Interviewer: The target is an NTF2 domain-containing protein from Ceratocystidaceae, or possibly one domain of it: MATTAPNVLTSEMQTKLSSDGAHNFVEAYYHNLNSTSKNLDQFYVDSNTKYTTAQVKAQLVINGAAVGGPAAYLALVEAQGADFRYEVEAYDTHVINPSFAIAMPETGMQPKSSIMVQVTGKVNFGKGRDVFRKSFSEVFVLVPNWDAFSRNAPKNVRRFLVLSQNYRTLMD

The starting design is a 68-residue minibinder: GREELEKYLSEIFDTVIKEGKEQGQNLNEIKINLLAVIVEYEDDKEADEILKELYKEATKELKEEAKQ

Where do they meet?

Designer: Mainly along the binder's second helix. Its I32, L35, A36 and V39 lie against a largely hydrophobic target surface that includes Y51, V56, F100, M104, W146 and L163. Around the edge, binder N28, K31 and Y55 hydrogen-bond to the target's backbone. All structures and binding outcomes here are computed, not measured.

Interviewer: The opening round makes G20A, N28Q and E40Q. Binder G20 has no steady contact, N28 bonds to target K57's backbone, and E40 grazes the loop around M104. Would these tighten or loosen the grip?

Designer: Tighten it, by prediction, so this becomes the working design. A20 stays clear, Q28 keeps the bond, and Q40 hydrogen-bonds to target T107. Binder E19 also settles against I102. The new contacts may help, but no single substitution can take the credit.

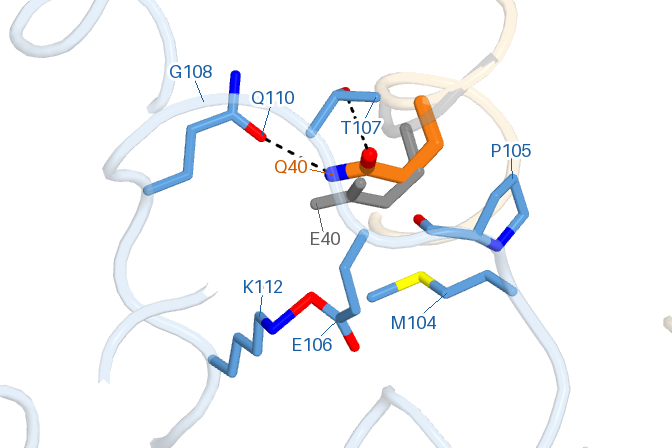
E40Q near target M104, T107 and Q110, with the old side chain gray, the new one orange and target residues blue. Only one of the repeated predictions is pictured each time, with dashes for its possible hydrogen bonds; the text counts only contacts that most of the models share.

Interviewer: Evaluate I12L, N33I and Y55I. Binder I12 has no steady contact, N33 brushes target N97 and F100, and Y55 rests on A54 and bonds to its backbone. Better, worse or equivalent?

Designer: A far worse binder in the prediction, with no reliable placement on the target. Isoleucine cannot make tyrosine's hydrogen bond, which may contribute.

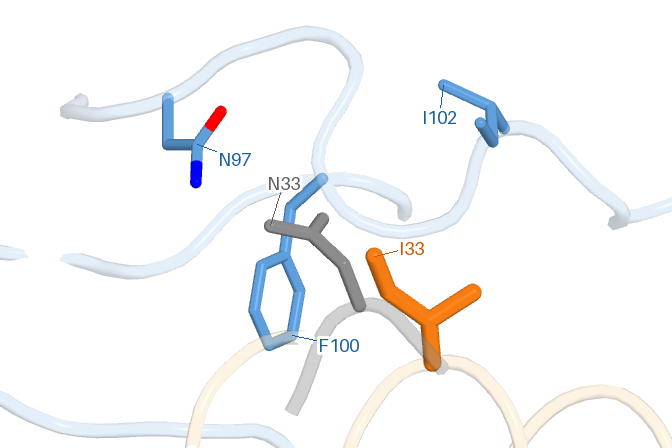
N33I beside target N97, F100 and I102.

Interviewer: Give me a call on I32A alone. That isoleucine sits against target Y51, V56, F100 and L163.

Designer: Keep; predicted binding improves greatly, and the working design now includes it. A32 only skims the target, while binder Q28 gains contact with Q59 and E29 with L163. The E19 contact with I102, the Q40 bond to T107 and a salt bridge from binder E42 to K50 all go. Isoleucine was probably too bulky here, and alanine lets the helix seat better.

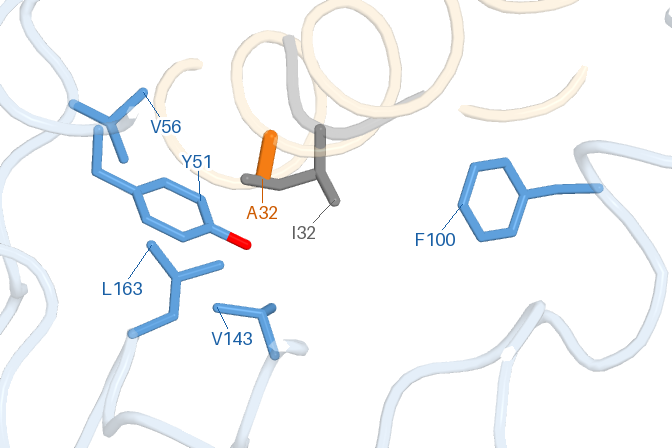
I32A among target Y51, V56, F100, V143 and L163.

Interviewer: Binder L35 lies against target K50, Y51 and A54. Does L35T show enhanced affinity?

Designer: No, predicted affinity is diminished. Of those partners, T35 keeps only Y51, and binder A36 trades F100 for A101. Threonine is shorter, more polar and less suited to a helix, so it likely covers this patch less well.

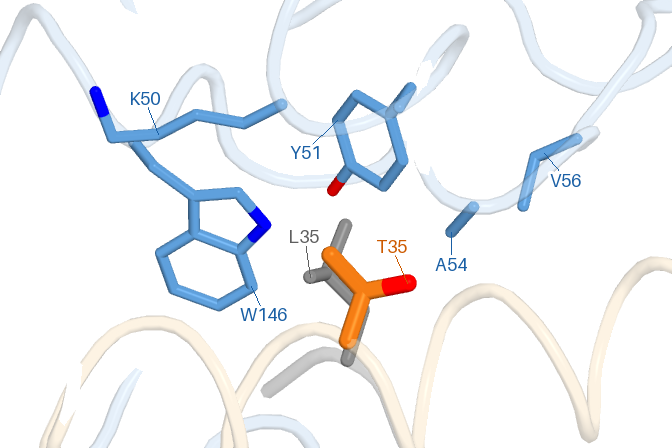
L35T facing target K50, Y51 and A54.

Interviewer: Next come I12F, Q23T and E42L. Binder I12 now touches target M104, while Q23 grazes N97 and E42 grazes K50. Tighter or looser?

Designer: Much looser, as modelled. No dependable complex emerges, so the contacts cannot tell us which substitution is responsible.

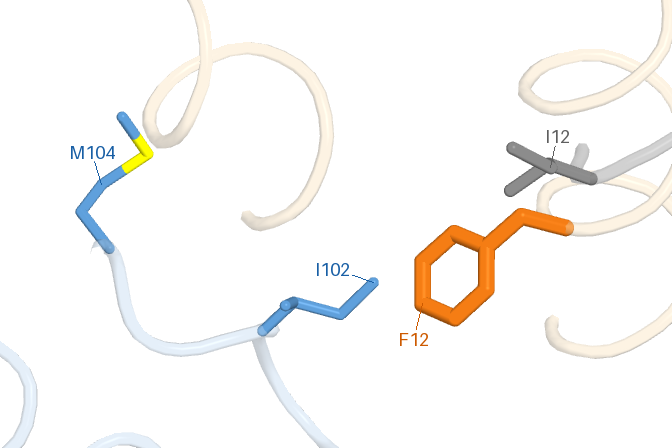
I12F near target I102 and M104.

Interviewer: How do you rate N33R, V39A and Y41M? Binder N33 leans on target F100, V39 on K50 and W146, and Y41 just reaches M104.

Designer: Far worse, by prediction, and without a trustworthy pose. Alanine may leave a gap at W146, or arginine may crowd F100, but both are guesses.

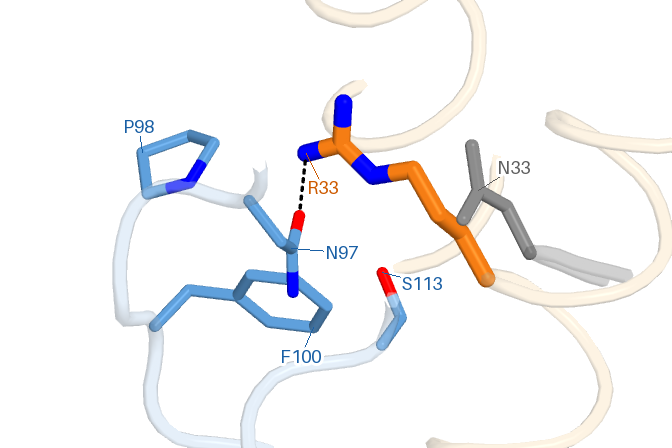
N33R beside target N97, P98, F100 and S113.

Interviewer: Keep or cut K31S, Q40V and Y55I? Binder K31 bonds to target Q55's backbone and touches V56, Q40 contacts M104, and Y55 holds A54 as before.

Designer: Cut; predicted binding worsens sharply, and the binder's position is uncertain. Serine is short and isoleucine has no side-chain donor, so the bonds to the target's backbone are plausible casualties. Y55I has appeared in another large setback, though never alone.

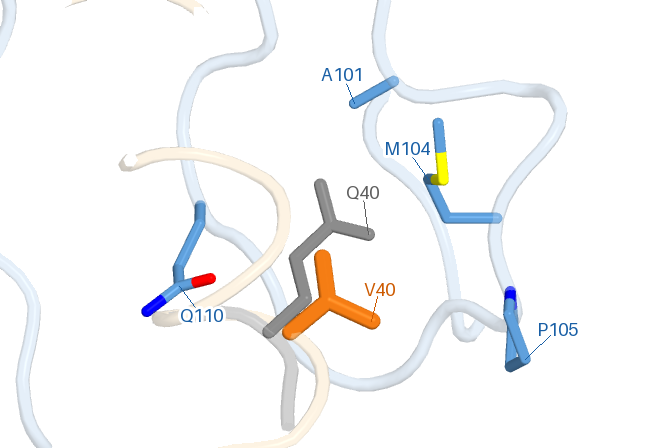
Q40V, overlaid on the earlier design's pose, near target A101, M104, P105 and Q110.

Interviewer: Do E29Q, E61R and K63E enhance affinity? Binder E29 rests on target L163, and the other two, in the third helix, make no steady contact.

Designer: Yes, predicted affinity is enhanced, and all three join the working design. Q29 still touches L163, while R61 and E63 stay off the target. A neutral amide may sit more comfortably by leucine than a charge does, but the contacts don't explain the gain.

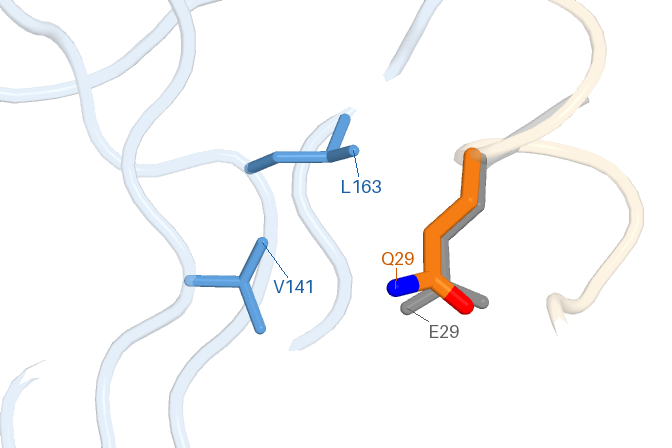
E29Q beside target V141 and L163.

Interviewer: What do E19Q, V39I and E42D do to the grip? Binder E19 skims target S99 and I102, V39 sits on K50 and W146, and E42 is at the fringe of K50.

Designer: They are predicted to loosen it greatly. I39 and D42 keep their partners, but Q19 has none. Along the first helix, T15 leaves target I102, and the bonds from V16 to S99 and Q23 to N97 disappear. Even conservative substitutions can apparently disturb contacts some way off.

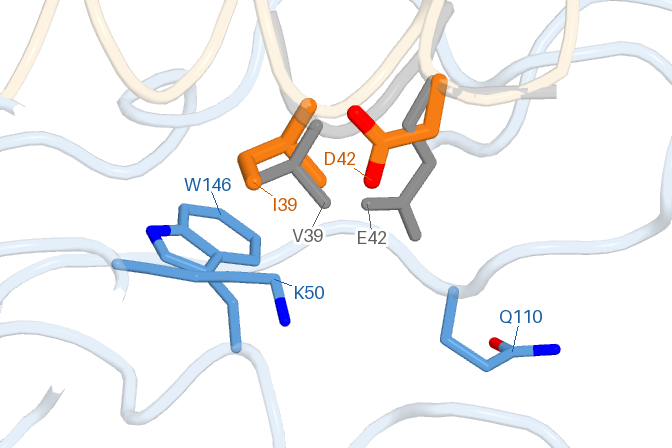
V39I and E42D near target K50, Q110 and W146.

Interviewer: Evaluate I12A, Q23M and Q28M. Binder I12 brushes target I102 and A103. Q23 bonds to N97's backbone, and Q28 bonds to K57's while touching Q59.

Designer: A worse binder, computationally. A12 touches M104, M23 touches N97, and M28 lies on V56 and Q59. Neither methionine keeps the hydrogen bond, and binder V16 and N33 lose theirs to S99. Nonpolar contact seems a poor exchange along this polar edge.

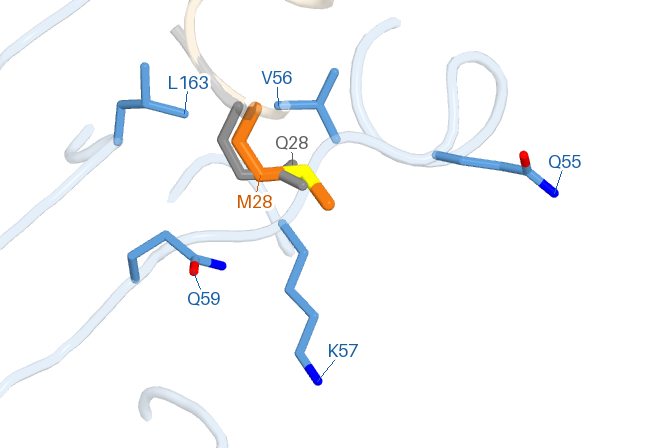
Q28M beside target V56, K57 and Q59.

Interviewer: Your call on E19N, N33L and E53K? Binder E19 lightly meets target S99 and I102, N33 bonds to S99 and leans on F100, and E53 has no steady partner.

Designer: Cut; modelled binding falls a long way. The binder shifts, none of the new residues holds a contact, and V16 leaves S99 and I102. Leucine is near asparagine in size but cannot supply its hydrogen bond, which may be part of the cause.

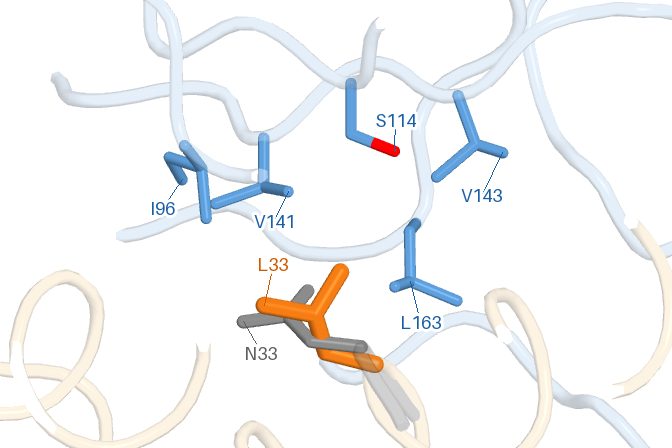
N33L, with the old binder overlaid on the new pose, near target I96, S114, V141, V143 and L163.

Interviewer: Is affinity higher with Q28T, A36F and V37Y? Binder Q28 engages target K57 and Q59, A36 sits against F100 and W146, and V37 against F100 and A103.

Designer: No, it is predicted to be far lower, with no convincing pose. Aromatic rings probably lack room where small side chains already meet the target, and threonine may not reach K57.

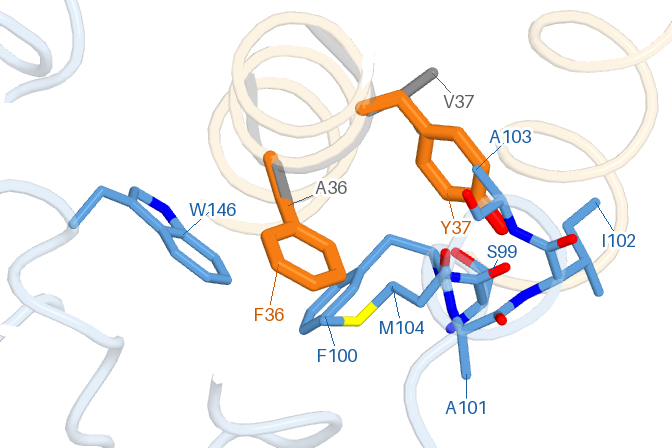
A36F and V37Y, overlaid on the earlier design's pose, near target F100, A103, M104 and W146.

Interviewer: Would Q23D, N33W and A36Y tighten or loosen things? Binder Q23 bonds to target N97, N33 meets S99 and F100, and A36 meets F100 and W146.

Designer: Loosen them considerably, the prediction says. D23 loses contact, W33 touches F100 and S113, and Y36 touches M104 and W146. Binder E19 gains bonds to S99 and F100, but T15 leaves I102 and V16 leaves S99. The large rings may find partners at the expense of the first helix's fit.

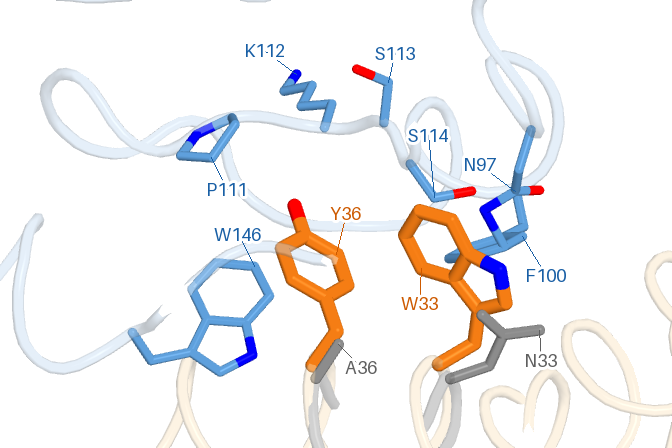
N33W and A36Y near target F100, S113 and W146.

Interviewer: Better, worse or equivalent with A36D, V37I and E42D? Binder A36 and V37 share target F100 and also touch W146 and A103, respectively. E42 grazes K50.

Designer: Much worse, as computed. D36 lies against P111 and W146, I37 only brushes M104, and D42 has no partner. Binder V16 moves from S99 and I102 to F100. Placing a carboxylate against an aromatic patch is a likely cost.

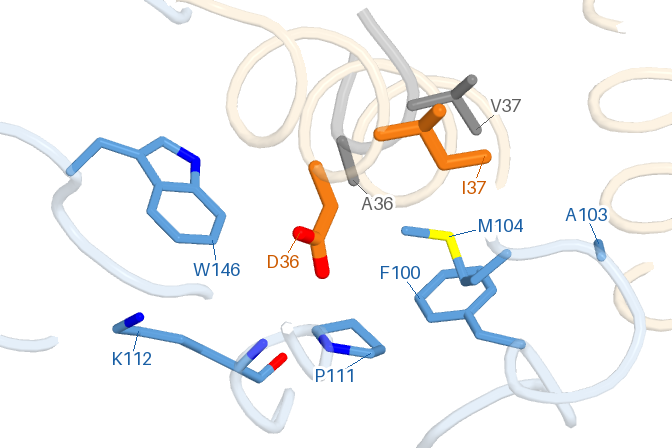
A36D and V37I near target F100, M104, P111 and W146.

Interviewer: Keep or cut A32I alone? The alanine lightly touches target Y51, V56, V143 and L163.

Designer: Cut; predicted binding drops steeply. I32 presses on Y51 and L163, the pose shifts, and binder T15 and V16 lose I102 and S99, respectively. This reverses the earlier substitution and supports the same reading: more contact at position 32 spoils the fit elsewhere.

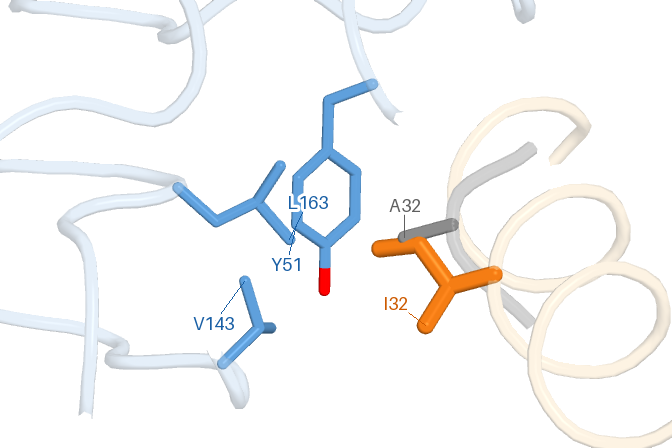
A32I beside target Y51, V143 and L163.

Interviewer: Do E19Q, L35D and Q40D raise affinity? Binder E19 skims target S99 and I102, L35 covers K50, Y51 and A54, and Q40 touches M104 and bonds to Q110.

Designer: No, expected affinity is greatly diminished. The binder adopts a different pose, with Q19 grazing target A5 and V8, D35 forming a salt bridge with R151, and D40 forming one with K112. Those pairings apparently cannot make up for the original hydrophobic fit.

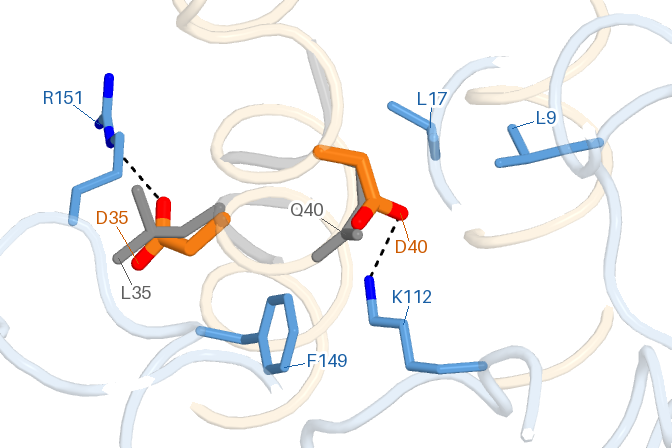
L35D and Q40D, with the old binder overlaid on the new pose, near target L17, K112 and R151.

Interviewer: Tighter or looser with A20M, L35Y and A36S? Binder A20 just reaches target S99, L35 lies on K50, Y51 and A54, and A36 on F100 and W146.

Designer: Far looser, in the model. The pose shifts, M20 grazes N97, Y35 loses Y51, and S36 swaps F100 for A101. Binder T15 and V16 again lose their hold on I102 and S99. Tyrosine may be too large and serine too polar, though their effects cannot be separated.

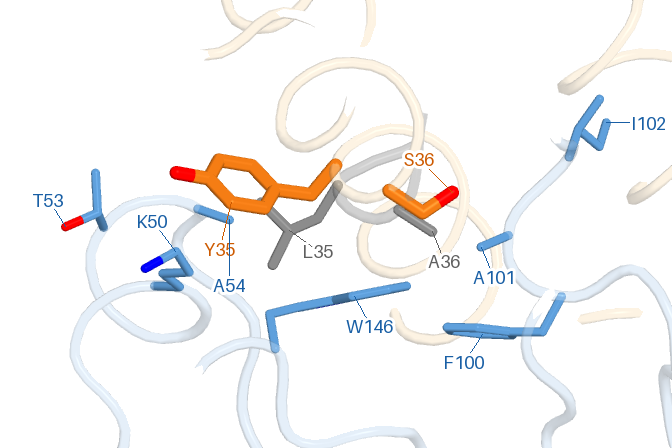
L35Y and A36S near target K50, A54, F100, A101 and W146.

Interviewer: Which design comes out best overall?

Designer: The one carrying G20A, N28Q, E29Q, I32A, E40Q, E61R and K63E. It has a confidently modelled interface and is predicted to bind far better than the start: GREELEKYLSEIFDTVIKEAKEQGQNLQQIKANLLAVIVQYEDDKEADEILKELYKEATKRLEEEAKQ

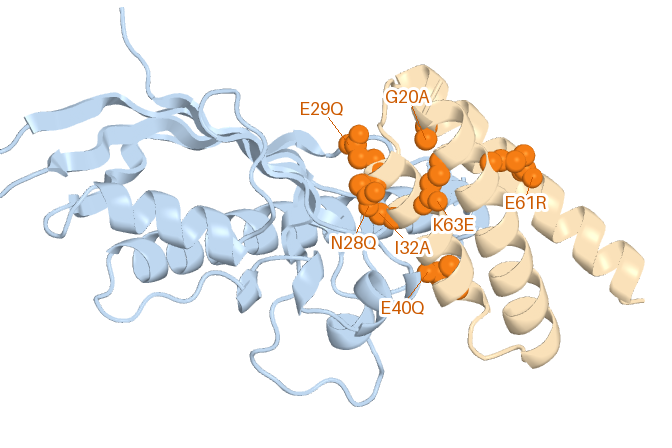
The final complex, with the target pale blue, the binder pale orange and side chains that differ from the start as orange spheres.

Interviewer: So what does this target want from a binder?

Designer: The predictions favor a closely seated second helix with modest nonpolar side chains. The firmest evidence, from single substitutions, is for alanine over isoleucine at binder position 32 and leucine over threonine at 35, facing target Y51. Grouped substitutions suggest keeping A36, V37 and V39 against the surface formed by target F100 and W146.

Around that core, they favor hydrogen bonders: binder Q23, Q28, K31 and Y55 to the target backbone at N97, K57, Q55 and A54, respectively, with N33 to S99 and Q40 to Q110. The first helix should keep T15 and V16 against the target's S99 to I102 stretch, a hold often lost in weaker variants.

They argue against bulk at binder positions 32 and 36, acidic residues at 35 and 36, and nonpolar replacements for the hydrogen bonders, although most of those changes appear only in combination.